Interviewer: How does an antibody grip a mostly helical surface where acidic and basic side chains surround a few small, uncharged ones? That is the problem at this site on a DUF1801 domain-containing protein from Polymorphobacter.

The target sequence is: MNPEVDAYIAALPPLRRERLEAARRTIHTAFDDIAESIEWKMPVFRRSGAYVGVASQKSYVSVYLGCSETARRLMSSDPRLKGGKACVNIPDSTPWPEAALQDAIAEALRGS

The starting antibody Fv is: VH: QVQLQESGPGLVAPSQSLSITCTVSGFSLLNRQVNWVRQPPGKGLEWLGMIFAGGSAKYNSALKSRLSISKDNSKSQVFLKMNSLHTDDTARYYCARQTEYGLAYWGQGTTLTVSS VL: DIVLTQSPASLSASVGETVTITCRASGNVGSYLAWYQQKQGKSPQLLVYSASKLLDGVPSRFSGSGSGTQYSLKINSLQPEDFGSYYCQHDRNYPYTFGGGTKLEIK

Predicted structure:
């Protein structure tokens, strides 16, 4: 959708590109009113004042969820997931948490 | 365990309206989109439309003027409504849940026959 | 709307043979292409997503390939449970559309 987000993802190694594409598809599968941009040097997905950020890091993907409770619930799905207050880091060696991530993203972007 | 189950009237007269309900379990309609697909007897699959987690819908271009998809999140139900039925609307109607992989979970379908 | 044209429409083959089914899109679907299997009297089942990735539990004798407007599903060493209908589907943009289907019958 956004050419700058397309370029960010296209520049990634295959595994990382696959994970960023999965996250992007997950976001657009849930809602049709998502605005994409590059903010804070990462793809950011905004809906009605809420946002999710997805960043490629050296050895993991960071998912910024805007809510510590949402981040904590995602981290509870797999003890290998680490993070801060509103951010979850998904190591390259960890299975992609497809179902838990879908739920976390939808909760974060719902806005209520 | 993810499940979807369709229920509908079975038989309807031409020019009447159709209402089919998809009841889901094992996931929340607040988090997932649901799609409708039909299959006329002996024919292929036809995508009818979908409803997003946020509640907006998209429709098959040829059928858009006759279709409406809505949901009740608290009852875990998605509704397909179609007006001005023709005999060629006779088909098996499915609901299916979209994942990032595609339509990974399907109901068993319910048959609609449109006949005088 | 993107039209998907499958060929062949029907195909007869023996157990142990290798078959290929093709799906041509009227516009670039960017690997947003899935393959479904439907056995007689059953609901469709997702086999392949993103043109070439197998859903977990799908036997490795299935493989998807292609890009742009040209896609294929290959089934190596057919088994009795592989007979049925196959559909390609794109989810590049709305509306989603299915191919017309390929009926694979035992010879």

Designer: Its loops have to accommodate both kinds of charge and fit the surface between them. All structures and binding outcomes here are computed, not measured. Numbering runs sequentially along each chain, rather than by an antibody scheme. Each mutant is compared with the reference, the best design so far.

Interviewer: Would I regret ordering light-chain D91N?

Designer: No, predicted binding improves, and this becomes the reference. In CDR-L3, D91 forms a salt bridge with target R25. The neutral asparagine instead rests against that arginine and hydrogen-bonds to it through both backbone and side chain. That fit seems to outweigh the lost charge pair.

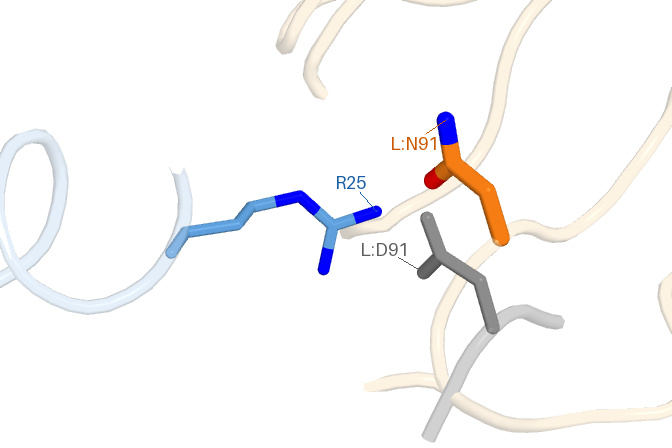
Light-chain D91N beside target R25, with the old side chain gray, the new one orange and target residues blue. Here and below, any dashes link polar atoms that lie close in one sampled model; the text goes by what most predictions agree on, which may be fewer bonds.

Interviewer: Does heavy-chain N31F bring stronger binding?

Designer: No, predicted binding weakens sharply. This CDR-H1 asparagine hydrogen-bonds to target D103 and R110. Phenylalanine lies against target D103, A106 and E107 but can make neither bond, and neighboring heavy-chain L30 loses its backbone bond to R110. A greasy ring appears a poor trade among these charges.

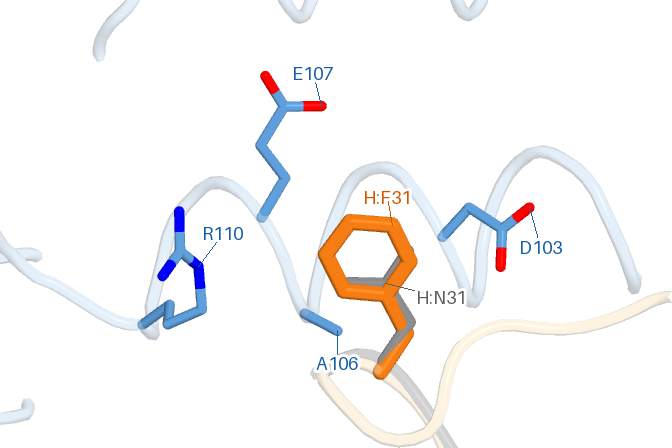
Heavy-chain N31F with target D103, A106, E107 and R110.

Interviewer: Would heavy-chain R32S give me a better binder?

Designer: No, a far worse one, by prediction. The CDR-H1 arginine pairs with target D103, leans on Q102 and hydrogen-bonds to the backbone of A99. Serine manages only a hydrogen bond to Q102. It probably lacks the reach and charge needed, and new contacts from heavy-chain R97 and Q98 don't compensate.

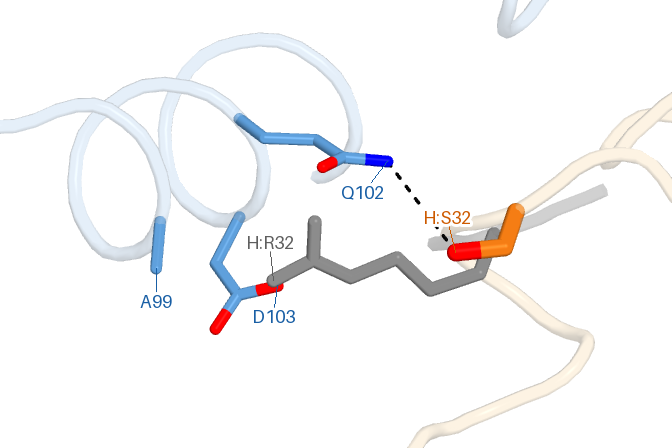
Heavy-chain R32S with target A99, Q102 and D103.

Interviewer: Is binding gained or reduced with heavy-chain L30I?

Designer: Greatly reduced, in the model. Both isomers sit against target R110 and hydrogen-bond to it through their backbone, so the local contacts don't explain the drop. Farther off, light-chain N91 loses a hydrogen bond to target R25, and heavy-chain A53 leaves target F31. Isoleucine's branch near the backbone may shift CDR-H1.

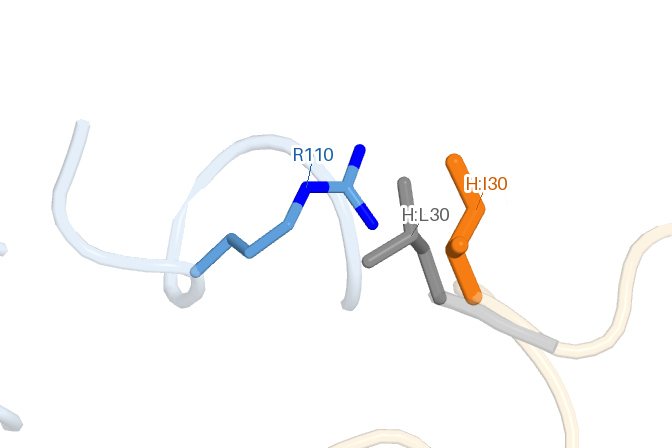
Heavy-chain L30I beside target R110.

Interviewer: Is heavy-chain F52Y predicted to improve on the reference?

Designer: No, they are roughly equal, so phenylalanine stays. Either ring in CDR-H2 covers target T29, A30, F31 and D32, where a helix runs into a loop. The hydroxyl adds no new partner.

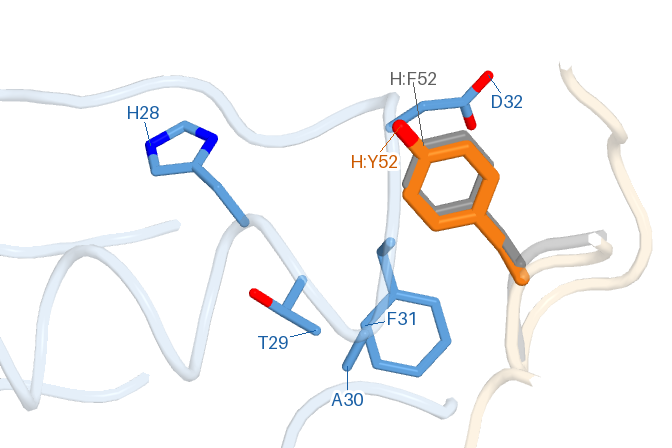
Heavy-chain F52Y with target H28 through D32.

Interviewer: Is heavy-chain E100R a swap I'd regret?

Designer: No, it improves predicted binding and joins the reference. The CDR-H3 glutamate hydrogen-bonds to target T26 but sits close to another negative charge, target E98. Arginine forms a salt bridge with E98 and lies along target A22 and R25. Relieving repulsion and covering more surface may both help.

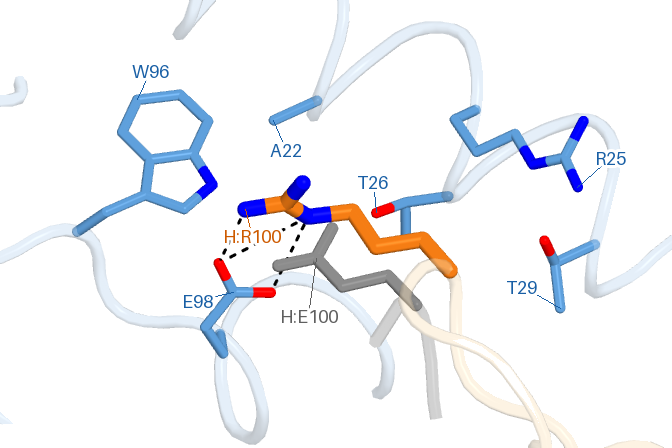
Heavy-chain E100R with target A22, R25, T26 and E98.

Interviewer: Does heavy-chain F52L strengthen binding?

Designer: No, predicted binding is much weaker. Phenylalanine spans target T29 through D32, whereas with leucine the model finds no convincing way to dock the antibody. There are no new contacts to read, but being hydrophobic seems insufficient here.

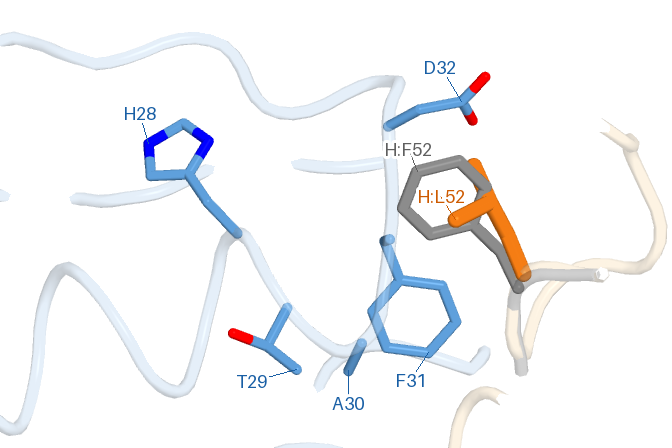
Heavy-chain F52L, laid onto the earlier design's pose, with target H28 through D32.

Interviewer: Would ordering heavy-chain G54W get me a better binder?

Designer: No, it is expected to be far worse. This CDR-H2 glycine only grazes target A30, F31 and R47, and the tryptophan mutant has no reliable placement. There may be no room for a ring, or the loop may need glycine's backbone freedom.

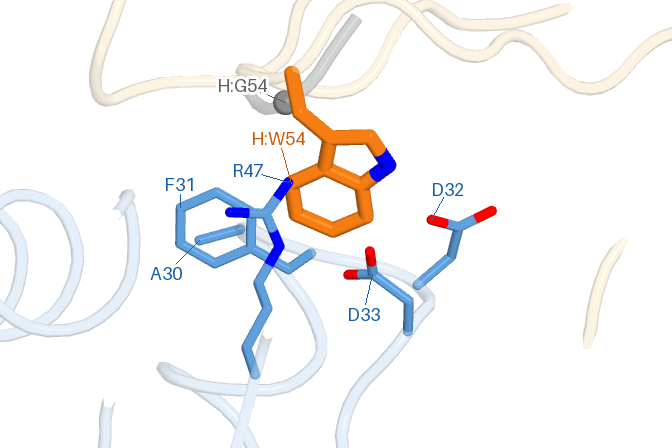
Heavy-chain G54W, laid onto the earlier design's pose, with target A30, F31 and R47.

Interviewer: Do I gain or lose binding with heavy-chain G54Y plus light-chain Y96W?

Designer: You lose a great deal, by prediction. Light-chain Y96 in CDR-L3 just brushes target R25, and the glycine's contacts are similarly faint. With both enlarged, the docking is again uncertain. That fits an intolerance of bulk at heavy-chain 54, but neither swap can be blamed separately.

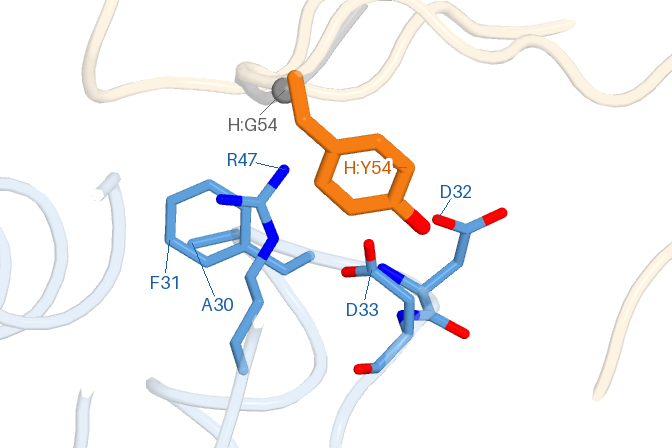
Heavy-chain G54Y, laid onto the earlier design's pose, with target A30, F31 and R47.

Interviewer: Is heavy-chain F52S a predicted improvement?

Designer: No, a large step backward. Small, polar serine replaces the ring over target T29 through D32, and no dependable bound arrangement emerges. As with leucine, the missing aromatic face is a plausible cause.

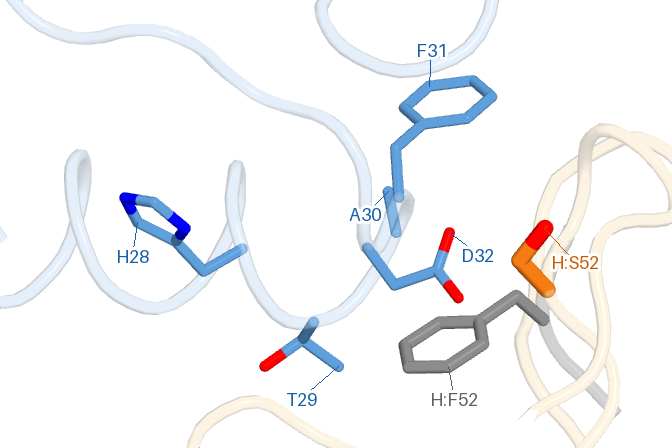
Heavy-chain F52S with target H28 through D32.

Interviewer: Would I be sorry to order heavy-chain N31Y?

Designer: Probably; predicted binding gets worse. Like phenylalanine, tyrosine rests on target D103, A106 and E107. Its hydroxyl restores neither of asparagine's hydrogen bonds, and heavy-chain L30 again loses its backbone bond to target R110. The position seems to need a compact polar group.

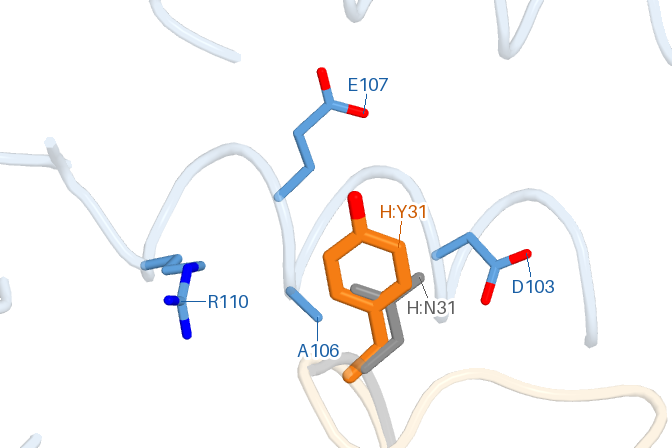
Heavy-chain N31Y with target D103, A106, E107 and R110.

Interviewer: Do heavy-chain Q33A and Q98L together bring stronger binding?

Designer: Yes, stronger binding is predicted, and both enter the reference. Alanine in CDR-H1 gives up glutamine's hydrogen bond to the backbone of target T29 and now hardly reaches it. Leucine in CDR-H3 settles against T29, which Q98 only skims. Heavy-chain K58 also gains a salt bridge with target D32. Leucine plausibly suits threonine's methyl group, but the credit belongs to the pair.

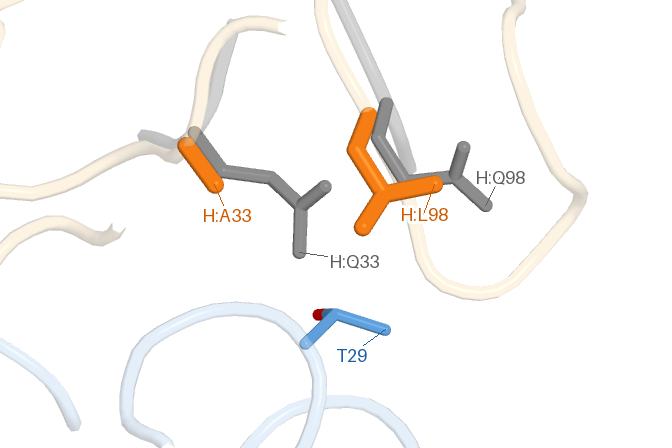
Heavy-chain Q33A and Q98L beside target T29.

Interviewer: Would heavy-chain L98F give me a better binder than I have now?

Designer: No, an equivalent one in the model, so leucine stays. Both side chains press against target T29, and the larger ring gains no further partner.

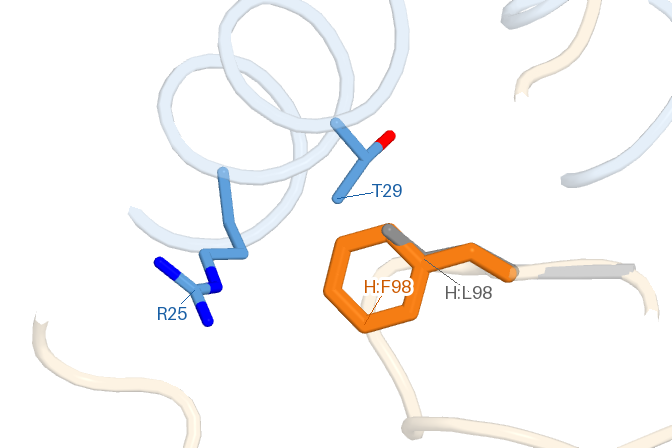
Heavy-chain L98F with target R25 and T29.

Interviewer: Is binding gained or reduced with light-chain K53G?

Designer: Neither; predicted binding is about unchanged, and lysine stays. Its salt bridge from CDR-L2 to target E18 disappears, and glycine makes no lasting contact. Heavy-chain R100 sits more closely against target E98, which might compensate, or the lost bridge may simply contribute little.

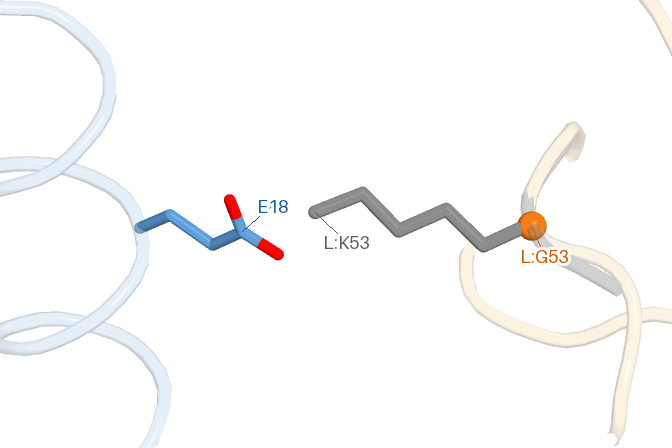
Light-chain K53G beside target E18.

Interviewer: Is heavy-chain F52Y with R100Y predicted to beat the reference?

Designer: No, it is roughly level, so neither is kept. Y52 covers the same patch as phenylalanine, plus target T29. Y100 lies across target A22, R25, T26 and E98 without the salt bridge, while heavy-chain Y101 loses its hydrogen bond to E98. Since F52Y alone is about neutral on an earlier reference, broad contact at position 100 may substitute for positive charge.

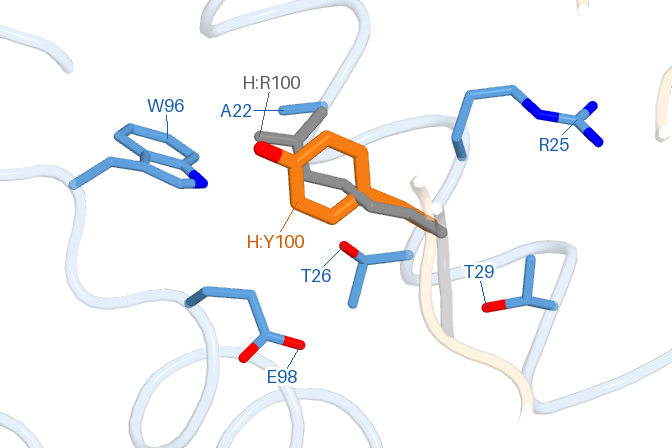
Heavy-chain R100Y with target A22, R25, T26 and E98.

Interviewer: Would I regret heavy-chain F52G with Y101F?

Designer: Probably; predicted binding falls. Glycine leaves the ring's patch, retaining only a faint touch on target A30, though heavy-chain A33 and M50 pick up contacts there. In CDR-H3, F101 lacks the hydroxyl that bonds to target E98 and scarcely meets it. Either swap could be responsible. The contacts don't settle why this mutant fares less badly than leucine or serine at 52.

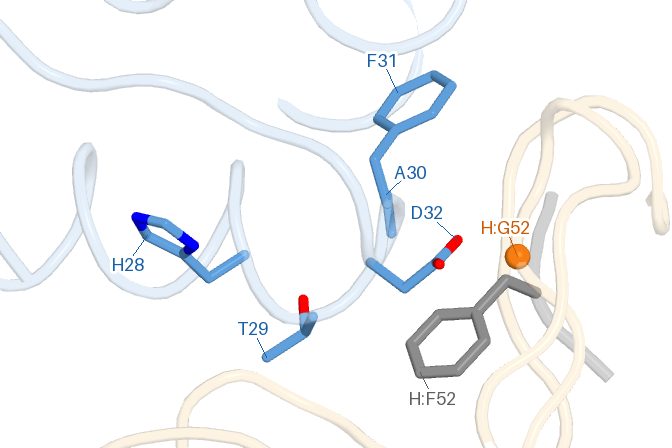
Heavy-chain F52G with target H28 through D32.

Interviewer: Which design comes out best overall?

Designer: The one carrying light-chain D91N and heavy-chain E100R, Q33A and Q98L. It is predicted to bind far better than the start, with a confidently modelled interface.

Its sequence is: VH: QVQLQESGPGLVAPSQSLSITCTVSGFSLLNRAVNWVRQPPGKGLEWLGMIFAGGSAKYNSALKSRLSISKDNSKSQVFLKMNSLHTDDTARYYCARLTRYGLAYWGQGTTLTVSS VL: DIVLTQSPASLSASVGETVTITCRASGNVGSYLAWYQQKQGKSPQLLVYSASKLLDGVPSRFSGSGSGTQYSLKINSLQPEDFGSYYCQHNRNYPYTFGGGTKLEIK

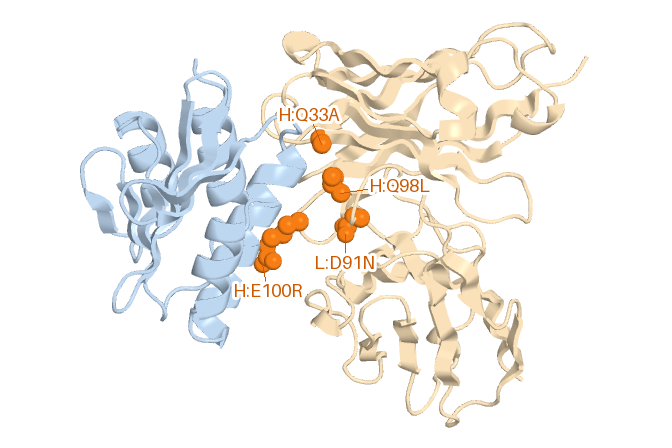
The whole final complex, with the target pale blue, the binder pale orange and side chains that differ from the start as orange spheres.

Interviewer: What does this target want from a binder?

Designer: The predictions favor a precise CDR-H1: heavy-chain L30 against target R110, a compact N31 hydrogen-bonding to target D103 and R110, and a long, positive R32 reaching D103. In CDR-H2 they favor phenylalanine or tyrosine at 52, over target A30 through D32, with glycine kept at 54.

Target T29 is best served by heavy-chain leucine or phenylalanine at 98, accompanied by alanine at 33. Near target E98, arginine or possibly tyrosine suits heavy-chain 100, and keeping Y101 is prudent. Target R25 prefers asparagine to aspartate at light-chain 91, while the salt bridge from light-chain K53 looks dispensable.

The predictions argue against isoleucine at heavy-chain 30, rings at 31, serine at 32, loss of the ring at 52, bulk at 54 and a negative charge at 100.